# A nanobody against a Bacteroidota glutaredoxin domain

The target is a glutaredoxin domain-containing protein from Bacteroidota, possibly just one domain of it: MPQLELYGTDWCTKSSALRNYMQSKWIIFKDFNVEKDEAAADRVRALYDGKLKFPTVKYGEQFLKNPNFKELNEFLKQHGIGE

The starting nanobody is: EVQLVESGGGLVQAGGSLRLSCAASGFSSSKYVMYWYRQAPGKEREWVAAILIFGSKHYADSVKGRFTISRDNSKNTVYLQMNSLKPEDTAVYYCNVDEFLDDFDDDDYWGQGTQVTVSS

The two are predicted to dock like this:
């Protein structure tokens, strides 16, 4: 069973916005810091042909690059998360 | 219009060193990530190194401990110091920039490349 994953940094405003939003909605997810966790950084680079793009929200084989809240909510609904 | 110009390539014997430079201009954002990629003839372009906005440095496993990326913000120039070069490092080396936090930046700018040839 895949888990929802957030890849970001501590200083990125958009990473923090997504983190806070999902926490406020009681959504369970793993929070990875791509500057402190090289394995997490490697996983992100694999999604983007070597580029380290964040924030990234991932569920199984599917992912979103830098989503807004509308895109995030559609992704969560699509995967039955938080309902 | 972002422009990237690589230089510093050449012919070197195995075990030797080269320092590549990438001079960058034309950015609309003060926050960006700089990358080095390489492409050997007949092979796919592969990522080599990255330097993030606050100076975090990342390397492909194949070059860790041998290559060092650095940046001079006063010159908008990124360097790749390549030590202990091997024949398999032979490739055209490209720099690339990705403006961070700009969802509308589909402009993936590449330089023309600089040839590195490592002889045995």
């Amino acid at each position: 069973m895949p888990q929802l994953e957030l890849y970001g940094t501590d200083w990125c405003t958009k990473s923090s916005a997504l983190r806070n939003y999902m926490q406020s909605k009681w959504i369970i997810f793993k929070d990875f810091n791509v500057e402190k966790d090289e394995a997490a950084a490697d996983r992100v680079r694999a999604l983007y042909d070597g580029k380290l793009k964040f924030p990234t929200v991932k569920y199984g084989e599917q992912f979103l690059k830098n989503p807004n809240f509308k895109e995030l909510n559609e992704f969560l609904k699509q995967h039955g998360i938080g309902e | 219009e972002v422009q990237l110009v690589e230089s510093g390539g050449g012919l070197v014997q195995a075990g030797g060193s080269l320092r590549l430079s990438c001079a960058a201009s034309g950015f609309s954002s003060s926050k960006y990530v700089m990358y080095w990629y390489r492409q050997a003839p007949g092979k796919e372009r592969e990522w080599v190194a990255a330097i993030l906005i606050f100076g975090s440095k990342h390397y492909a496993d194949s070059v860790k401990g041998r290559f060092t990326i650095s940046r001079d913000n006063s010159k908008n120039t990124v360097y790749l110091q390549m030590n202990s070069l091997k024949p398999e490092d032979t490739a055209v080396y490209y720099c690339n920039v990705d403006e961070f936090l700009d969802d509308f930046d589909d402009d993936d700018y590449w330089g023309q490349g600089t040839q590195v040839t490592v002889s045995s």

The site is mostly loops. It includes the target's aromatic Trp11 and Phe54, an acidic stretch around Glu35 and Glu38, and a loop carrying Lys51, Leu52 and Lys53, along with Lys65 and Asn66. The binder meets Trp11 and the acidic stretch chiefly through CDR2, and the lysine loop through CDR1, CDR3 and the framework.

Residues are numbered sequentially along each chain, not by an antibody scheme, and edits are always to the binder. Every structure and every change in binding described here comes from computation, not experiment.

## CDR2 and the target's Trp11

The first variant changes isoleucine 53, which rests against the target's Trp11, to lysine. It scores below the starting design, which remains the working design. No reliable pose emerges, but trading a branched hydrophobic group for a flexible, charged one may loosen the contact with the indole ring.

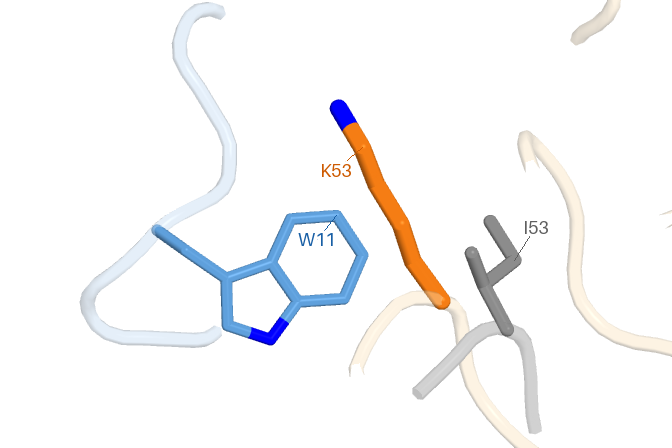
Isoleucine 53 to lysine beside Trp11, with the old side chain gray, the new one orange and the target's residues blue. In every panel, a dashed line is a polar contact in that particular model; some don't hold up in repeat predictions, and the text doesn't count them.

Next, isoleucine 53 to lysine is paired with phenylalanine 54 to leucine; both original residues lie on the target's Trp11. The pair is predicted to weaken binding and is dropped. The pose is again uncertain, and altering both hydrophobic contacts may leave too little to seat the loop.

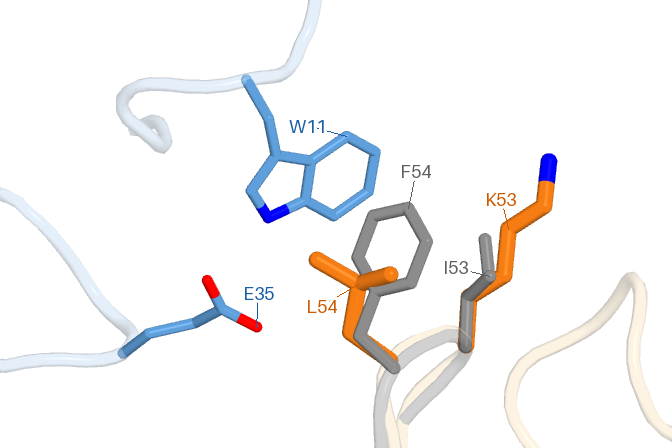
Isoleucine 53 to lysine and phenylalanine 54 to leucine, overlaid on the earlier pose, with the target's Trp11 and Glu35.

Another variant combines isoleucine 53 to lysine with lysine 31 to asparagine and serine 56 to histidine. The binder's Ile53 touches Trp11, its Lys31 has no steady partner, and its Ser56 grazes Glu35. This scores above the working design, and all three edits are carried forward.

The binder's Asn31 and Lys53 now both lie against Trp11, while His56 hydrogen-bonds to Glu35 and leans on the target's Lys36. The binder's Val33 reaches the target's Phe54, and further hydrogen bonds form to Glu35. Lysine at 53 thus seems to depend on its neighbors, though no single edit can be credited.

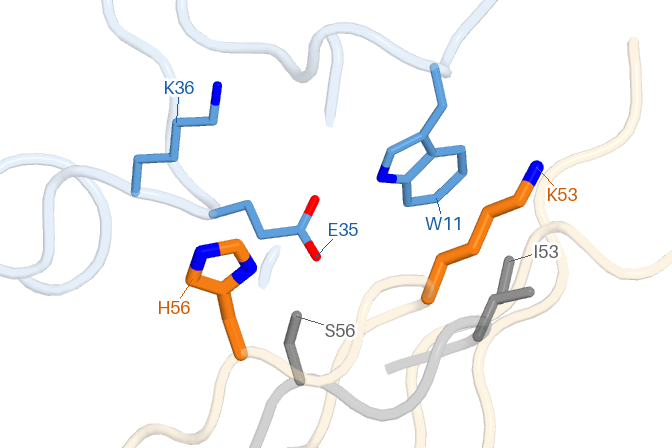
Serine 56 to histidine and isoleucine 53 to lysine, with the target's Trp11, Glu35 and Lys36.

Phenylalanine 54 to leucine now comes alone. The old ring sits on the target's Trp11, and its backbone hydrogen-bonds to Glu35. The edit is predicted to strengthen binding and is kept. Leucine preserves both interactions and also packs against Glu35, while the backbone of the binder's Leu101 finds the target's Lys14. The smaller side chain probably fits better here, at least alongside the changes at 31 and 56.

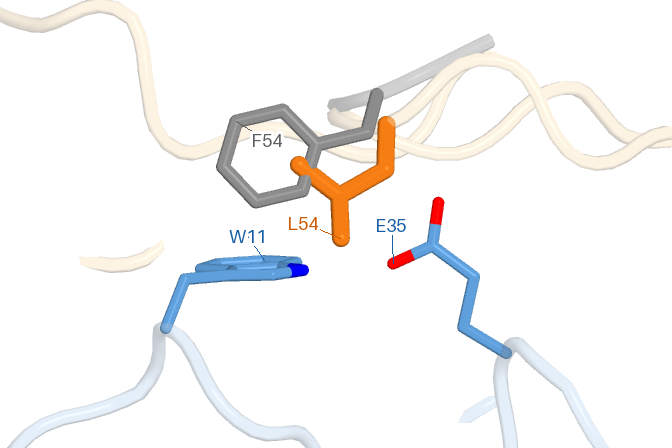
Phenylalanine 54 to leucine, with the target's Trp11 and Glu35.

## The Lys51 loop, CDR1 and the Glu35 turn

Glycine 55 to proline, asparagine 96 to aspartate and aspartate 98 to tyrosine arrive together. Gly55 binds the target's Glu35 through its backbone, Asn96 hydrogen-bonds to the target's Lys51, and Asp98 forms salt bridges with its Lys51 and Lys53. The variant scores far below the working design and cannot be placed with confidence. Proline has no backbone NH to offer a carboxylate, and tyrosine cannot form salt bridges, so there is more than one plausible cause.

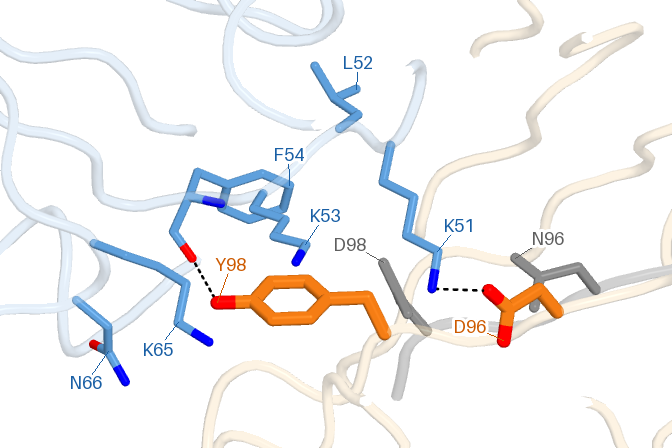
Aspartate 98 to tyrosine and asparagine 96 to aspartate, near the target's Lys51, Lys53 and Lys65.

Tyrosine 32 to threonine replaces a ring that only brushes the target's Trp11. Predicted binding weakens, so tyrosine stays. Threonine has no steady contact, and both the Asn31 contact with Trp11 and the Leu101 bond to Lys14 disappear. The ring may matter mainly by holding neighboring binder residues in position.

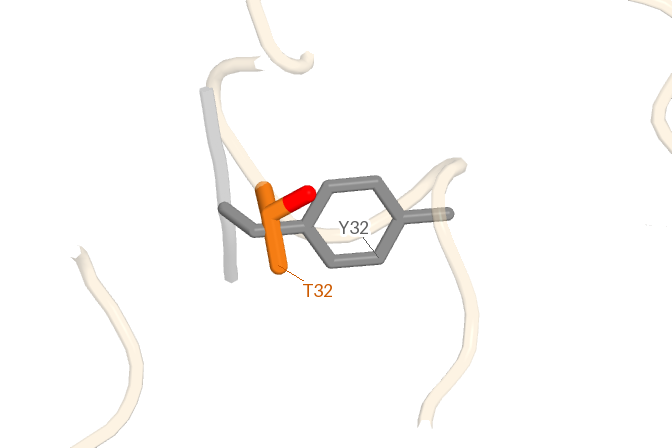
Tyrosine 32 to threonine, with no target residue close enough to draw.

Histidine 56 to glycine removes a side chain that hydrogen-bonds to the target's Glu35 and lies against Glu35 and Lys36. The variant scores above the working design and takes its place. Glycine binds Glu35 through its backbone instead. The binder's His58 gains a hydrogen bond to the Val34 backbone and a contact with Ala41, while giving up its Glu35 packing and its bond to Arg45; the binder's Tyr37 loses a bond to the Lys51 backbone. Glycine likely lets the turn wrap its backbone around the carboxylate.

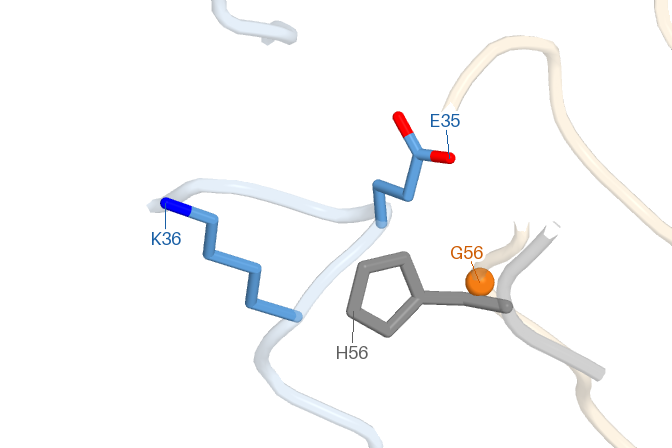
Histidine 56 to glycine, with the target's Glu35 and Lys36.

In CDR1, asparagine 31 to aspartate accompanies tyrosine 35 to isoleucine. Asn31 touches the target's Trp11, and Tyr35 lies along the target's Lys51 while hydrogen-bonding to its Leu52 backbone. A large loss of binding is predicted, with no dependable pose, and neither edit is kept. Isoleucine lacks tyrosine's reach and hydroxyl, though the new charge beside Trp11 could also contribute.

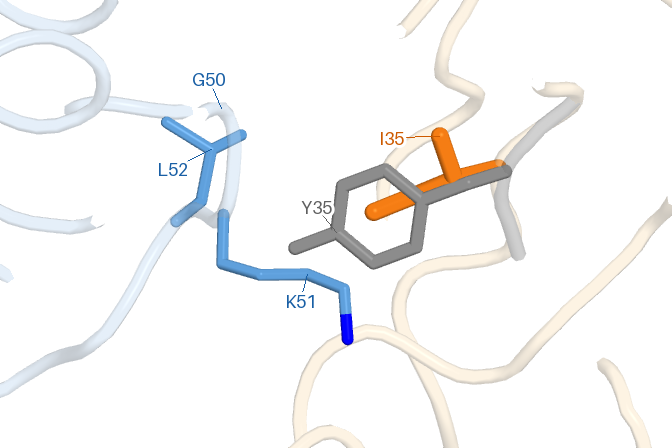
Tyrosine 35 to isoleucine, overlaid on the earlier pose, with the target's Gly50, Lys51 and Leu52.

## CDR2 and CDR3 across the site

One variant makes lysine 53 to aspartate, histidine 58 to tryptophan and aspartate 106 to tryptophan. The binder's Lys53 rests on Trp11, His58 bonds to the Val34 backbone and sits against Glu38 and Ala41, and Asp106 just reaches the target's Lys53. It scores far below the working design, and its pose is unresolved. Tryptophan may be too large for the histidine's niche, and aspartate offers Trp11 little nonpolar surface, but the effects cannot be separated.

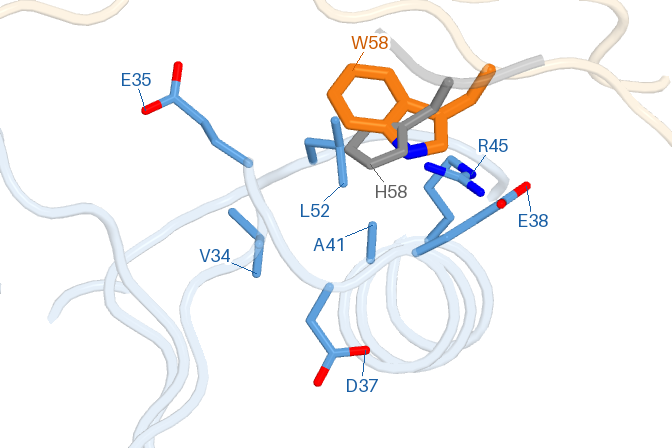
Histidine 58 to tryptophan, among the target's Val34, Glu35, Glu38, Ala41 and Arg45.

Leucine 54 to histidine, glycine 55 to tyrosine and aspartate 106 to glutamine follow as a set. Leu54 packs against the target's Trp11 and Glu35, both it and Gly55 bind Glu35 through the backbone, and Asp106 skims the target's Lys53. The set is predicted to weaken binding and is discarded. The backbone bonds persist and Gln106 stays marginal, but His54 packs only on Trp11, as phenylalanine did. That lost contact, or strain from replacing glycine, may be responsible.

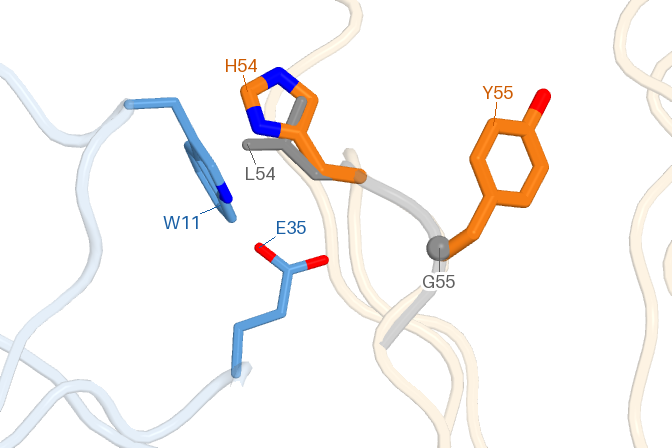
Leucine 54 to histidine and glycine 55 to tyrosine, with the target's Trp11 and Glu35.

On its own, aspartate 98 to tyrosine replaces the carboxylate bridging the target's Lys51 and Lys53. This scores below the working design, so aspartate remains. The tyrosine merely grazes the target's Lys65, and the salt bridges are gone, which suggests that this position needs its negative charge.

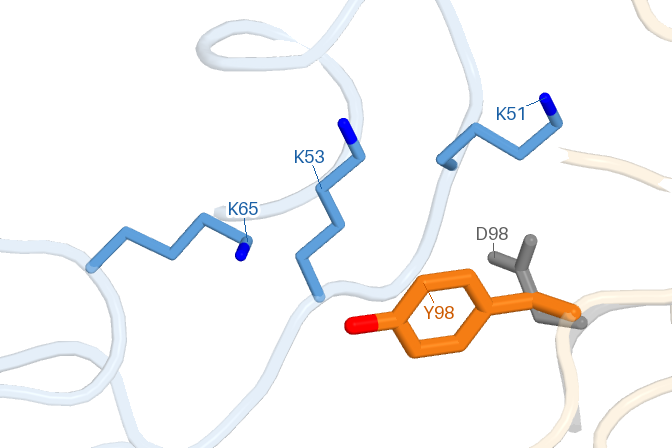
Aspartate 98 to tyrosine, with the target's Lys51, Lys53 and Lys65.

The next edits are leucine 52 to asparagine, phenylalanine 104 to leucine and aspartate 108 to isoleucine. The binder's Leu52 contacts the target's Glu35 and Leu52, Phe104 lies on Asn66, and Asp108 pairs with Lys51. Binding is predicted to weaken sharply, no clear pose is found, and the working design stands. Losing a hydrophobic contact, an aromatic ring and a charge partner at once is probably too much, though the share of each is unknown.

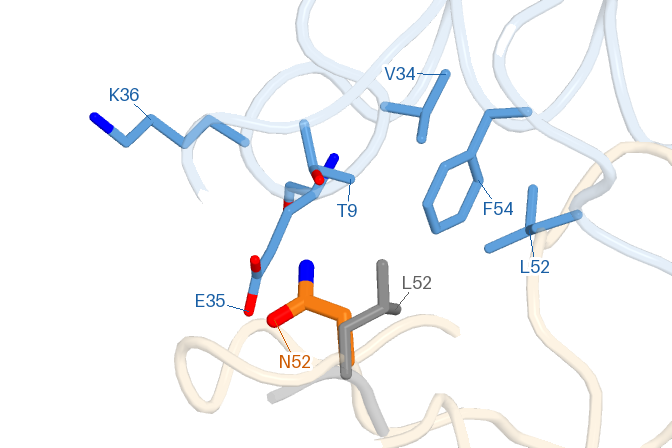
Leucine 52 to asparagine, overlaid on the earlier pose, near the target's Val34, Glu35, Leu52 and Phe54.

## CDR3 and the target's lysines

Phenylalanine 100 to tyrosine comes with aspartate 106 to glutamate. Phe100 sits against the target's Phe54, and Asp106 is only just in touch with the target's Lys53. The variant scores above the working design, and both edits are adopted.

Tyr100 keeps the aromatic contact and adds a hydrogen bond to the target's Leu52 backbone. Glu106 lies along the target's Lys53 and forms a salt bridge with Lys65, and the binder's Phe104 picks up Lys14. The added hydroxyl and the longer acid both plausibly help, but neither is tested alone.

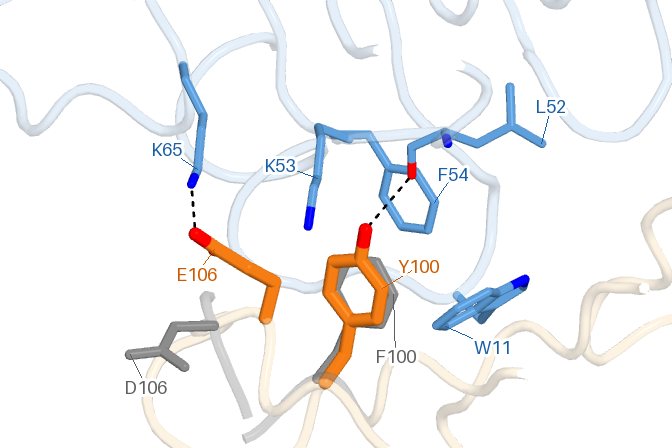
Phenylalanine 100 to tyrosine and aspartate 106 to glutamate, with the target's Leu52, Lys53, Phe54 and Lys65.

Asparagine 96 to glutamate alters a residue hydrogen-bonded to the target's Lys51. The prediction is weaker binding, and asparagine is retained. Glutamate does form a salt bridge with Lys51, and the binder's Val33 gains Trp11, but Tyr35 no longer packs on Lys51, nor Phe104 on Lys14. With Asp98 and Asp108 already serving Lys51, a longer acid may simply crowd the site.

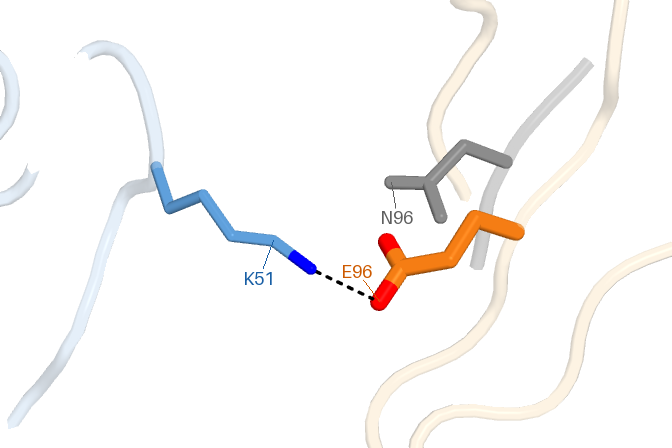
Asparagine 96 to glutamate, beside the target's Lys51.

Asparagine 31 to glycine, tyrosine 35 to tryptophan and phenylalanine 104 to leucine are made together. Asn31 meets the target's Trp11, Tyr35 its Lys51 and Leu52 backbone, and Phe104 its Lys14 and Asn66. The result scores far below the working design and has no trustworthy pose. Tryptophan, like isoleucine, lacks the tyrosine hydroxyl, but both replacements come with an edit at 31, so the case against them is indirect.

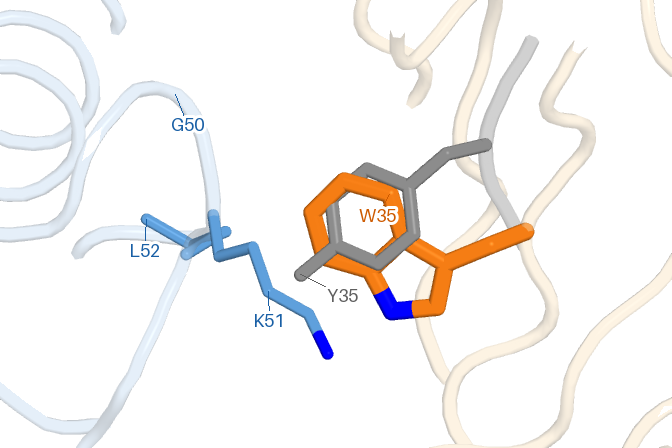
Tyrosine 35 to tryptophan, overlooking the target's Gly50, Lys51 and Leu52.

Tyrosine 32 to threonine returns with lysine 57 to threonine and aspartate 102 to glutamate. Tyr32 lightly touches the target's Trp11, and the other two have no steady contact. These edits are predicted to weaken binding and are set aside. Neither threonine engages the target, and Glu102 only brushes Lys14. Meanwhile, the binder's Asp98 loses its bridge to Lys51, Tyr100 its backbone bond, and Glu106 its packing on Lys53. This fits an indirect role for Tyr32 without isolating it.

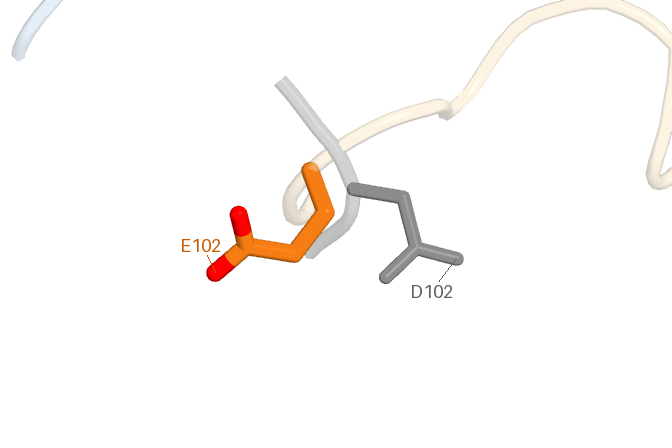
Aspartate 102 to glutamate, with no target residue near enough to be shown.

Asparagine 96 to lysine replaces the hydrogen-bond partner of the target's Lys51 with a positive charge. The variant scores below the working design and is not kept. Lys96 hardly contacts Lys51, the binder's Tyr35 and Tyr37 stop packing on it, and His58 leaves Ala41. New contacts with the target's Trp11, Glu38 and Lys14 evidently do not compensate. Since glutamate also disturbs the packing, length may matter here as well as charge.

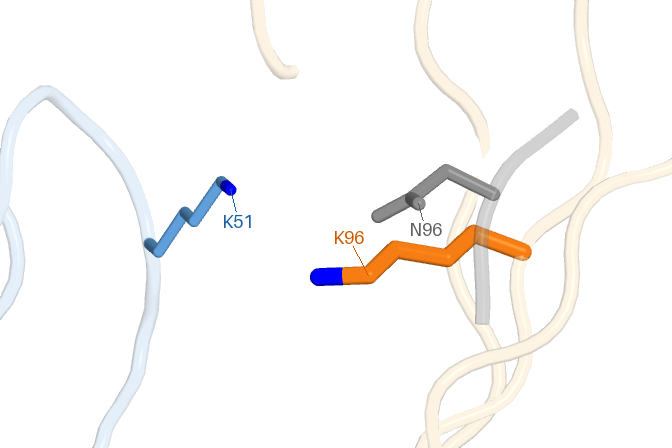
Asparagine 96 to lysine, beside the target's Lys51.

## The whole interface

The best design carries Asn31, Lys53, Leu54, Gly56, Tyr100 and Glu106, and it scores far above the start, with moderate confidence in the modelled interface.

Its sequence is: EVQLVESGGGLVQAGGSLRLSCAASGFSSSNYVMYWYRQAPGKEREWVAAILKLGGKHYADSVKGRFTISRDNSKNTVYLQMNSLKPEDTAVYYCNVDEYLDDFDEDDYWGQGTQVTVSS

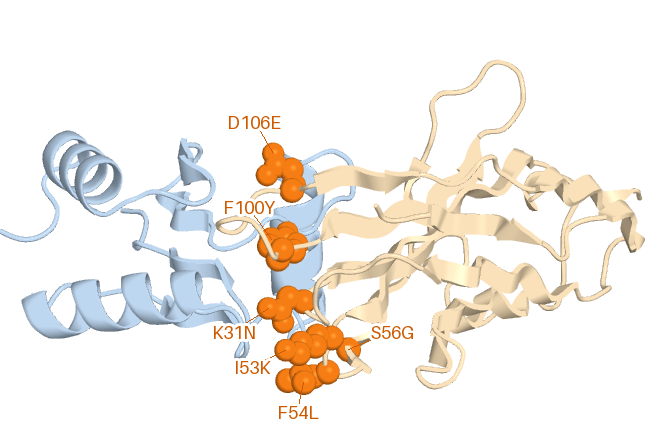
The final complex, with the target pale blue, the binder pale orange and the side chains that differ from the start as orange spheres.

The predictions favor a binder that surrounds the target's Lys51 with tyrosines at 35 and 37, a short, neutral Asn96, and acids at 98 and 108. Asp98 also reaches the target's Lys53, and glutamate at 106 extends the charge pairing to Lys65. Tyr100 supplies a ring for the target's Phe54 and a hydroxyl for its Leu52 backbone, with Phe104 covering Lys14 and Asn66.

Across the site, the target's Glu35 is best met by the backbone of Leu54, Gly55 and Gly56, flanked by the binder's Leu52 and His58. Trp11 takes packing from Asn31, Lys53 and Leu54, although the edits at 53 and 54 fare well only in that company.

The predictions argue against long charged side chains at 96, losing the acid at 98, and trimming Tyr32 despite its faint contact. Less directly, since the edits come in groups, they also discourage replacing Tyr35, Leu52, Gly55 or Phe104, or enlarging His58.